Side-chain swaps in a nanobody against phosphoglycerate mutase

The target is phosphoglycerate mutase from Flavobacterium: MKQIYLIFSLFLITSLYSQEATTTIYLIRHAEKADNSKDPELSAAGTTRAQKWAKYFKAKPIDYFFVTQYQITALTAWPIAEAQDKHLFETYDPTLPLMGLANKYRGKTLLITGHSNTIPAAINELLGSEVYTDIPETEFGNLYIITITGAKISHTRIKP

The starting nanobody, numbered sequentially along its chain, is: EVQLQASGGGFVQPGGSLRLSCAASGSTEHFLAWGWFRQAPGKEREFVSAIFNGSDGFSYYADSVKGRFTISRDNSKNTVYLQMNSLRAEDTATYYCAPTIGDEDYPGEEYWGQGTQVTVSS

Here is the predicted structure of the unmutated complex.
Amino acid sequence: MKQIYLIFSLFLITSLYSQEATTTIYLIRHAEKADNSKDPELSAAGTTRAQKWAKYFKAKPIDYFFVTQYQITALTAWPIAEAQDKHLFETYDPTLPLMGLANKYRGKTLLITGHSNTIPAAINELLGSEVYTDIPETEFGNLYIITITGAKISHTRIKP
Amino acid sequence: EVQLQASGGGFVQPGGSLRLSCAASGSTEHFLAWGWFRQAPGKEREFVSAIFNGSDGFSYYADSVKGRFTISRDNSKNTVYLQMNSLRAEDTATYYCAPTIGDEDYPGEEYWGQGTQVTVSS
């Protein structure tokens, strides 16, 4: 009977340790721009892509939305957020480490909408190695998925 | 610190119009976009419309008000306006103005203040 109590105690302890929070970070480049102005809007193709993102994320709840100072990042994310009845975004500094956001929002699911160079650079900084290259200027639709659980970091890139 | 003050509500018949104002006391440099939310009694607060602060004034709307409501801004008065046309009973709510895209240094801060009541009598 003492071994049964020890097994139950060990099970309870392992259950508590297995409850480490997982932080999920989705990263996307803003969709196609209408022009080369300083703060461009979405093109027609960009608007279509933003709606495609909204369909993709419909069953993937997002807790917080982060964008840059350029409206195109918010315009890309807006249909995603609206489909989930979310309407509050935050700006983020793309030069700061992703681990800072991950720690502040531990256990949450984040969507970062950023730029062709800063997204791969931020992920590489998090990983400590040069895994991803800058996104070519004509390439859109890449999704980067980062999960952080304790010290474990997983990463993948897909084109859904 | 910024304070946002909504005003211009009132009673109106269905099909009527109202113009709401949101005046900011202080700098809005910490917002990329700000605008309007509304809350009817017993319902959750919902997004109405917002406008970008530092761009061509791009604006966006909830589907329920698109084509009937128009958001605009006057930077010289540090004020955002909501022109509400073709009002319906379902538009009855307290209207609040707030940032929709804030600075990351002010996460979760709400600038709701007092709202302004809009009542569309049926």
């Amino acid at each position: 009977m003492k071994q049964i109590y020890l097994i139950f105690s060990l099970f309870l302890i392992t259950s508590l340790y297995s409850q480490e929070a997982t932080t999920t970070i989705y990263l996307i480049r803003h969709a196609e721009k209408a022009d080369n102005s300083k703060d461009p809007e979405l093109s027609a193709a960009g608007t279509t892509r933003a709606q495609k993102w909204a369909k993709y994320f419909k069953a993937k709840p997002i807790d917080y939305f982060f964008v840059t100072q350029y409206q195109i990042t918010a315009l890309t994310a807006w249909p995603i957020a609206e489909a989930q009845d979310k309407h509050l975004f935050e700006t983020y500094d793309p030069t700061l480490p992703l681990m800072g956001l991950a720690n502040k929002y531990r256990g949450k699911t984040l969507l970062i909408t950023g730029h062709s160079n800063t997204i791969p650079a931020a992920i590489n900084e998090l990983l400590g190695s040069e895994v991803y290259t800058d996104i070519p200027e004509t390439e859109f639709g890449n999704l980067y998925i980062i999960t952080i659980t304790g010290a474990k970091i997983s990463h993948t890139r897909i084109k859904p | 610190e910024v304070q946002l003050q909504a005003s211009g509500g009132g009673f109106v018949q269905p099909g009527g119009s109202l113009r709401l104002s949101c005046a900011a006391s202080g700098s809005t440099e910490h917002f990329l976009a700000w605008g309007w939310f509304r809350q009817a009694p017993g319902k959750e607060r919902e997004f109405v419309s917002a406008i970008f602060n530092g761009s061509d004034g791009f604006s966006y709307y909830a589907d329920s008000v698109k084509g009937r409501f128009t958001i605009s801004r006057d930077n010289s008065k540090n004020t955002v306006y909501l022109q509400m046309n073709s009002l319906r009973a379902e538009d009855t709510a307290t209207y609040y103005c707030a940032p929709t895209i804030g600075d990351e240094d002010y996460p979760g801060e709400e600038y709701w203040g007092q709202g302004t009541q809009v009542t569309v009598s049926s």

Every structure and binding outcome described here is computed rather than measured.

The first trial swaps binder tryptophan 34 to valine in CDR1 and asparagine 53 to leucine in CDR2. Compared with the starting design, this binder shows a large gain in predicted affinity and becomes the working design. Neither position steadily touches the target before or after, so the benefit is presumably indirect. Elsewhere, binder Tyr60 gains contact with target Leu75, and binder Glu104 forms a backbone hydrogen bond to target Glu90, despite their like charges.

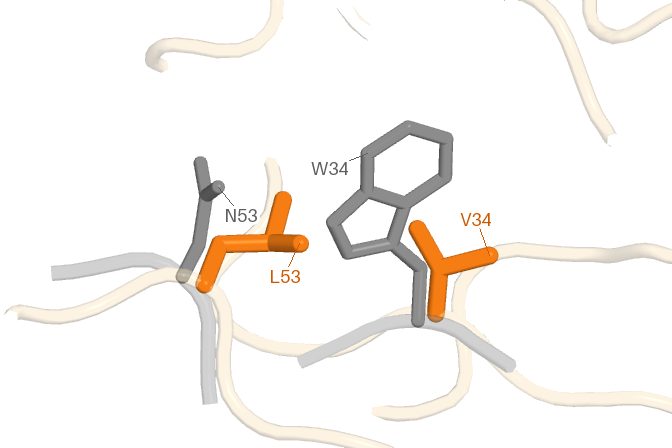
Tryptophan 34 to valine and asparagine 53 to leucine, with old side chains gray, new ones orange, and no target residue (blue in other close-ups) near enough to draw. Only one of the repeated predictions is pictured each time, with dashes for its possible hydrogen bonds; the discussion ignores those that don't recur across predictions.

The second trial swaps aspartate 56 to tyrosine in CDR2, which would probably compromise binding severely. Binder Asp56 hydrogen-bonds to target Gln71, although it lies near the like charge of target Glu41. The variant cannot be placed reliably on the target, perhaps because the ring is too bulky here.

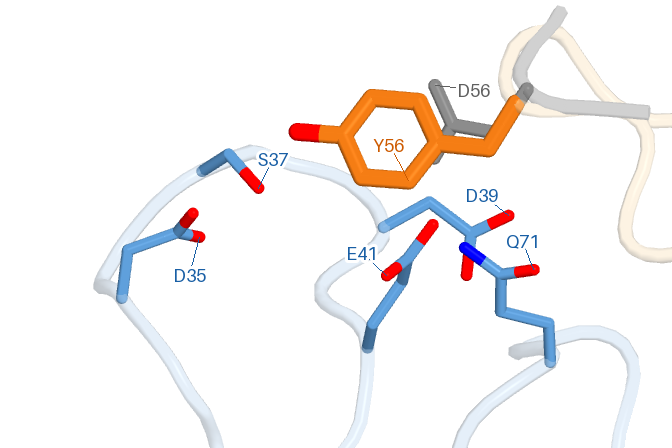
Aspartate 56 to tyrosine, overlaid on the earlier pose, with target Asp39, Glu41 and Gln71.

The third trial swaps phenylalanine 52 to valine in CDR2, with proline 99 to lysine and isoleucine 101 to leucine in CDR3. Predicted affinity falls sharply. In the working design, Phe52 rests against target Gln71 and Ala74, Pro99 grazes target Leu88, and Ile101 meets target Phe89. The variant has no dependable pose, and the three effects cannot be separated.

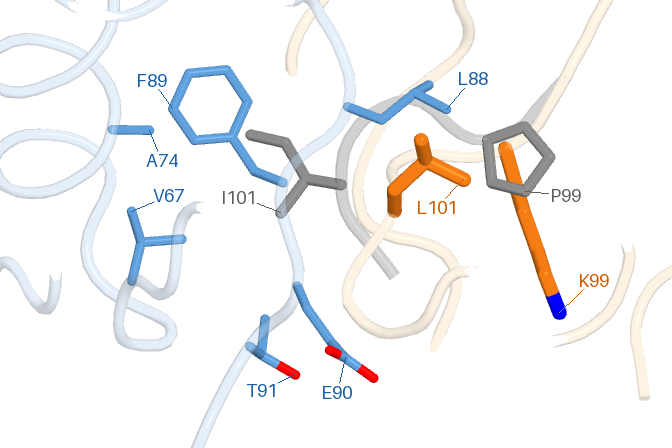
Isoleucine 101 to leucine and proline 99 to lysine, overlaid on the earlier pose, with target Ala74, Leu88 and Phe89.

For the fourth trial's variant, leucine 32 to tyrosine in CDR1 with glutamate 109 to serine in CDR3, computed affinity is far lower than the working design's. Tyrosine keeps leucine's contacts with target Gln69 and Thr91, but serine loses glutamate's contact with target Leu88. Hydrogen bonds also disappear between binder Gly102 and target Phe89, and between binder Glu104 and target Glu90, suggesting a loosened CDR3.

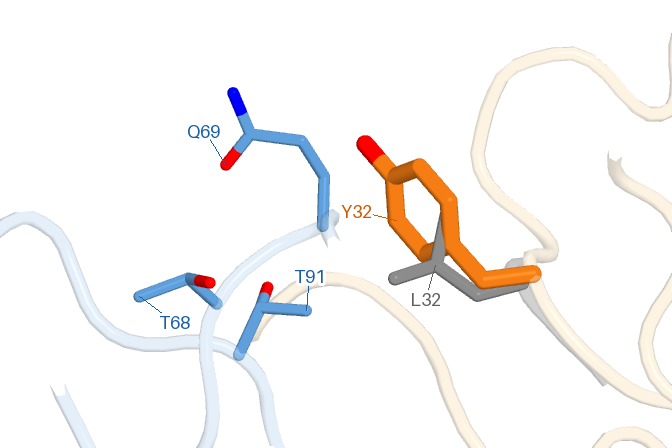
Leucine 32 to tyrosine, with target Thr68, Gln69 and Thr91.

Carrying threonine 100 to valine in CDR3, the fifth trial's binder is expected to attach more firmly, and it becomes the working design. The residue keeps its backbone hydrogen bond with target Phe89, while its packing moves from target Leu88 to Trp78. Valine has a methyl where threonine has a hydroxyl, which plausibly suits the aromatic surface. The gain comes although binder Glu104 loses its hydrogen bond to target Glu90.

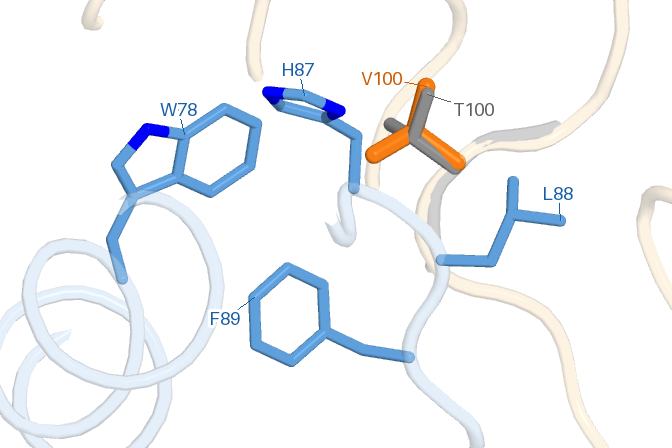
Threonine 100 to valine, with target Trp78, His87, Leu88 and Phe89.

The sixth trial swaps binder aspartate 56 to serine, which shows a loss of predicted affinity against the working design. Serine keeps the hydrogen bond to target Gln71 and removes the negative charge beside target Glu41, but binder framework residue Phe37 loses contact with target Leu88. Relieving the repulsion is apparently insufficient.

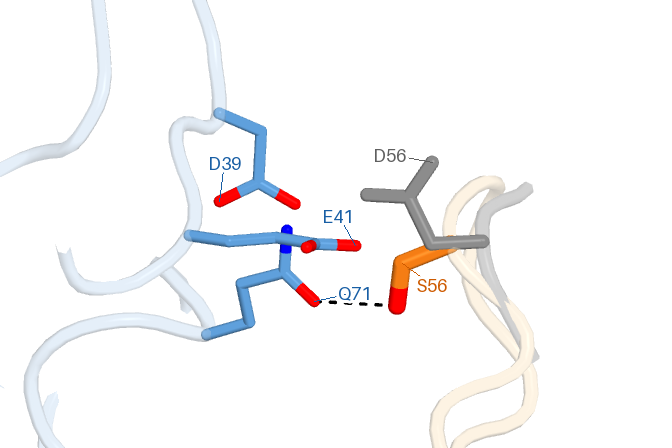
Aspartate 56 to serine, with target Asp39, Glu41 and Gln71.

The seventh trial swaps glycine 102 to glutamine and glutamate 109 to aspartate in CDR3, which would probably weaken binding. Binder Gln102 retains the backbone hydrogen bonds with target Phe89 and Thr91, but the shorter Asp109 no longer reaches target Leu88. Elsewhere the binder gains packing against target Trp78 and loses some against target Gln71, Leu75 and Thr91, seemingly a poor exchange.

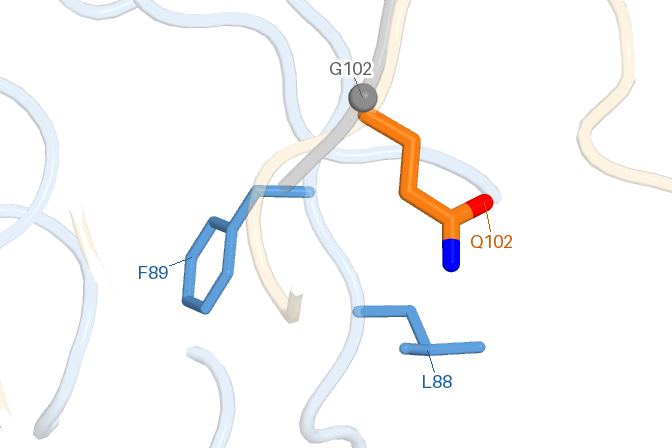
Glycine 102 to glutamine, with target Leu88 and Phe89.

The eighth trial swaps glycine 102 to phenylalanine and aspartate 103 to valine in CDR3, and predicted affinity goes down. The backbone bonds survive, and position 103 still only brushes the target. The new ring lies against target Leu88 while binder Phe37 loses that contact, so it may merely replace existing packing.

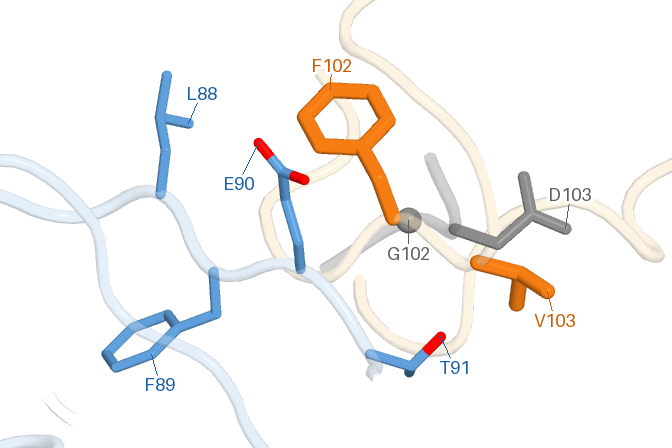
Glycine 102 to phenylalanine and aspartate 103 to valine, with target Leu88, Phe89, Glu90 and Thr91.

In the ninth trial, binder phenylalanine 58 to leucine with isoleucine 101 to phenylalanine gives much lower computed affinity. Beforehand, Phe58 in CDR2 covers target Glu41 and Leu75, and Ile101 touches target Phe89. A ring at 101 may crowd the interface, but no reliable pose emerges to show this.

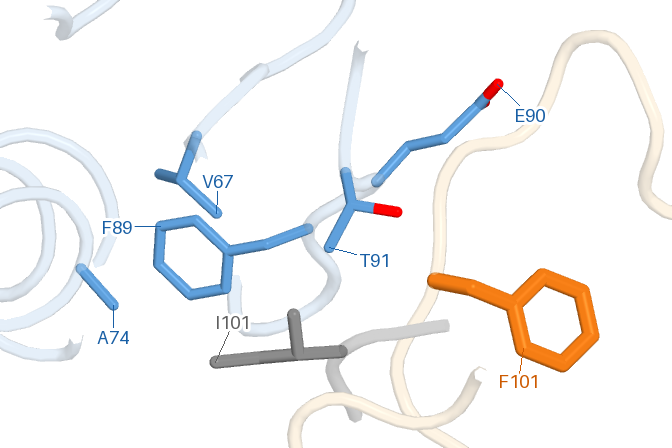
Isoleucine 101 to phenylalanine, overlaid on the earlier pose, with target Val67, Ala74 and Phe89.

Carrying leucine 32 to methionine, phenylalanine 52 to tryptophan and valine 100 to alanine, the tenth trial's binder is expected to attach far less firmly. The swaps alter packing residues in all three loops, which respectively meet target Gln69 and Thr91, Gln71 and Ala74, and Trp78. The resulting complex is too uncertain to single out a cause.

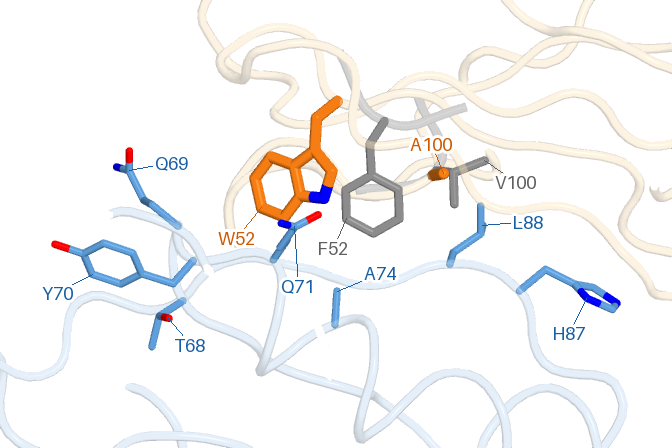
Valine 100 to alanine and phenylalanine 52 to tryptophan, with target Gln71, Ala74, His87 and Leu88.

The eleventh trial swaps phenylalanine 52 to leucine and glycine 102 to isoleucine. Compared with the working design, this binder shows a large loss of predicted affinity. Leu52 keeps contact with target Gln71 but not Ala74, while Ile102 leans on target Leu88 and Glu90. The binder shifts, and its Leu32, Phe37 and Phe47 part from target Gln69, Leu88 and His87, respectively. New contacts from binder Glu110 and Trp112 to target His87 apparently do not compensate.

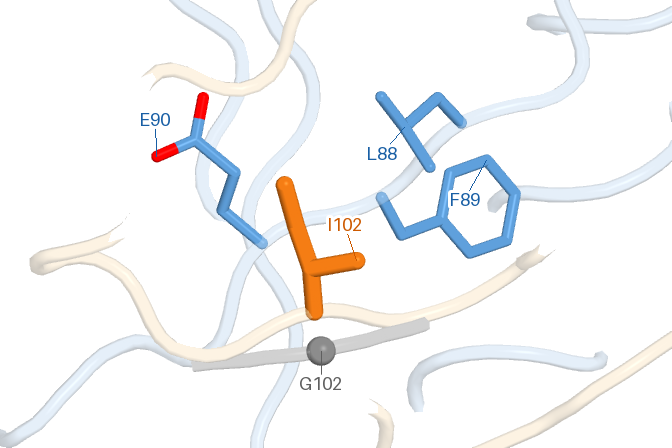
Glycine 102 to isoleucine, with target Leu88, Phe89 and Glu90.

The twelfth trial swaps only binder leucine 32 to glutamine, which would probably impair binding greatly. Both side chains touch target Gln69 and Thr91, and binder Ser55 even gains a hydrogen bond to target Gln71, so the contacts do not explain the loss. One possibility is that a polar amide is costlier to shield from water.

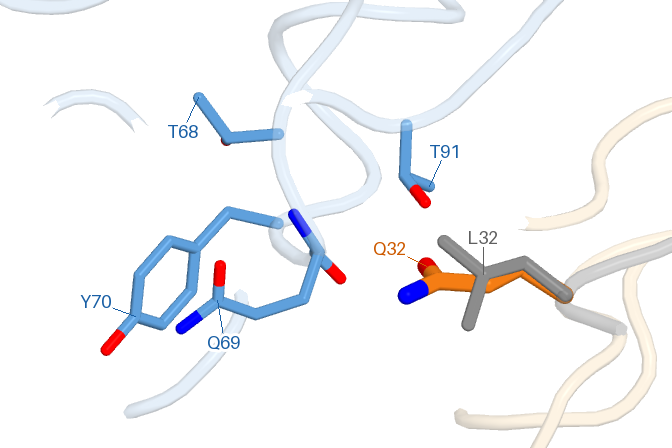
Leucine 32 to glutamine, with target Gln69, Tyr70 and Thr91.

The thirteenth trial swaps binder glycine 102 to arginine, and predicted affinity drops. Arginine preserves the backbone bonds and adds a salt bridge to target Glu90. Binder Ala50 and Phe52 gain contact with target Trp78, while binder Leu32 leaves target Thr91. These contacts do not clearly account for the drop, though a salt bridge often barely repays the cost of ordering and desolvating its partners.

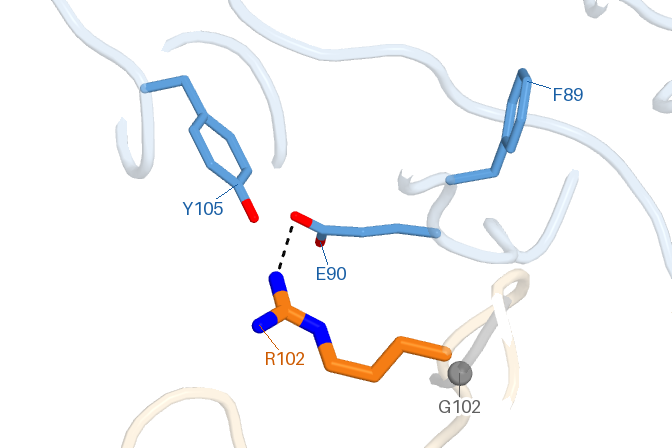
Glycine 102 to arginine, with target Phe89, Glu90 and Tyr105.

The fourteenth trial combines binder aspartate 56 to serine, phenylalanine 58 to valine and glycine 102 to arginine. Computed affinity is higher, and all three swaps enter the working design. Ser56 hydrogen-bonds to target Glu41 rather than Gln71, Val58 keeps contact with target Leu75 while vacating Glu41, and Arg102 pairs with target Glu90. Binder Ala50 and Phe52 again reach target Trp78, Leu32 again leaves target Thr91, and Ile101 now meets target Ala74. Since the serine and arginine swaps are each unfavorable alone, context seems decisive. The smaller valine may free target Glu41 to bond with serine, although that swap is never tested by itself.

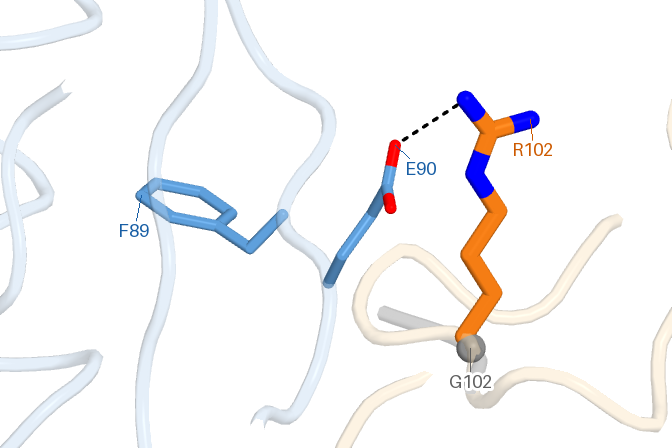
Glycine 102 to arginine, with target Phe89 and Glu90.

Carrying serine 56 to asparagine, the fifteenth trial's binder is expected to attach about as firmly, and serine stays. Asparagine also hydrogen-bonds to target Glu41 and trades the backbone bond for packing, suggesting that either small, neutral, polar residue serves here.

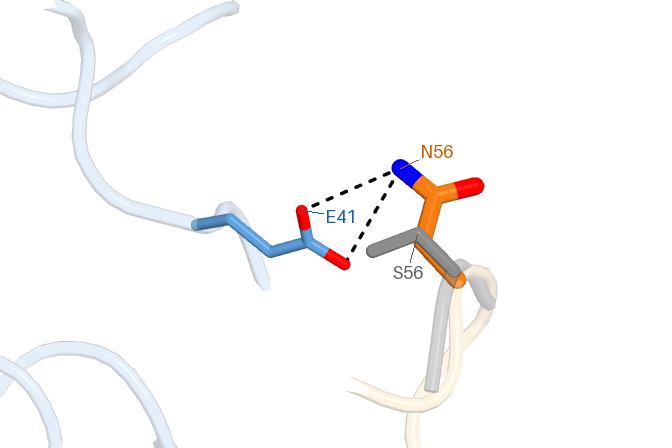
Serine 56 to asparagine, with target Glu41.

The sixteenth trial swaps glycine 54 to serine in CDR2 and shows essentially no change in predicted affinity, so glycine remains. Where glycine only skims target Glu41 and Gln71, serine hydrogen-bonds to the latter. Binder Ser56, however, loses its backbone bond to target Glu41, and the two changes may cancel.

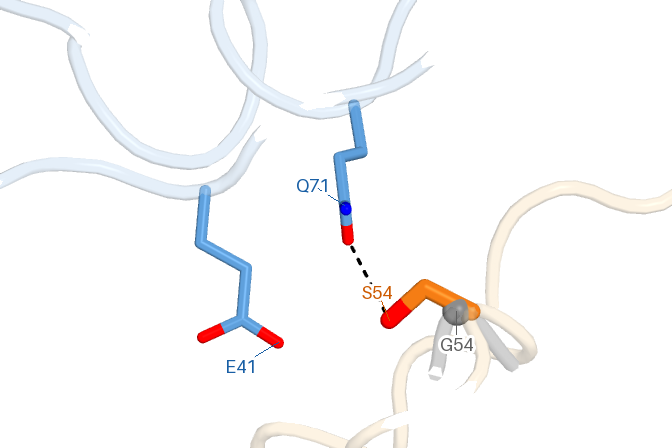
Glycine 54 to serine, with target Glu41 and Gln71.

The seventeenth trial swaps aspartate 103 to serine and glutamate 109 to serine in CDR3, which would probably leave binding much as it is. Neither swap is kept. With either residue, position 103 scarcely reaches target Thr91 and position 109 now lacks a steady contact, which may explain the tolerance. Binder Ser56 again loses its backbone bond to target Glu41, without evident cost.

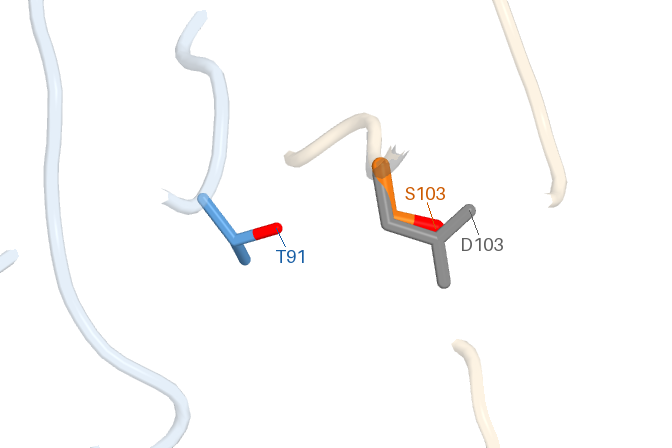
Aspartate 103 to serine, with target Thr91.

The best design overall comes from the fourteenth trial and is predicted to bind far better than the start. It carries Val34, Leu53, Ser56, Val58, Val100 and Arg102: EVQLQASGGGFVQPGGSLRLSCAASGSTEHFLAVGWFRQAPGKEREFVSAIFLGSSGVSYYADSVKGRFTISRDNSKNTVYLQMNSLRAEDTATYYCAPVIRDEDYPGEEYWGQGTQVTVSS

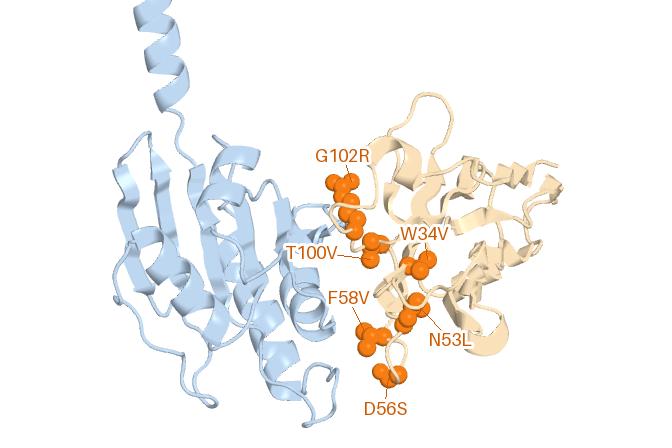
The final complex, with the target pale blue, the binder pale orange and side chains that differ from the start as orange spheres.

The predictions favor a binder whose CDR3 backbone, at positions 100 and 102, pairs with target Phe89 and Thr91, beside nonpolar packing on the target's helical Ala74, Leu75 and Trp78. Valine is preferred to threonine at binder position 100, and binder Phe47, Ala50, Phe52, Val58, Tyr60 and Ile101 complete that patch. Binder Phe37 and Phe47 cover target His87, with Phe37 also on target Leu88, and binder Leu32 supplies a nonpolar contact to target Gln69. Near the target's acidic Glu41 and Glu90, the favored binder combination is serine or asparagine at 56, valine at 58 and arginine at 102. Binder Val34 and Leu53 are favored as a pair, without steady target contact.

The predictions disfavor glutamine at binder position 32, tyrosine at 56, and either Ser56 or Arg102 introduced alone. Every replacement of Gly102 fares worse outside the combination above. Every variant that replaces binder Phe52 or Ile101 fares much worse, so both are best retained, although neither is ever changed in isolation.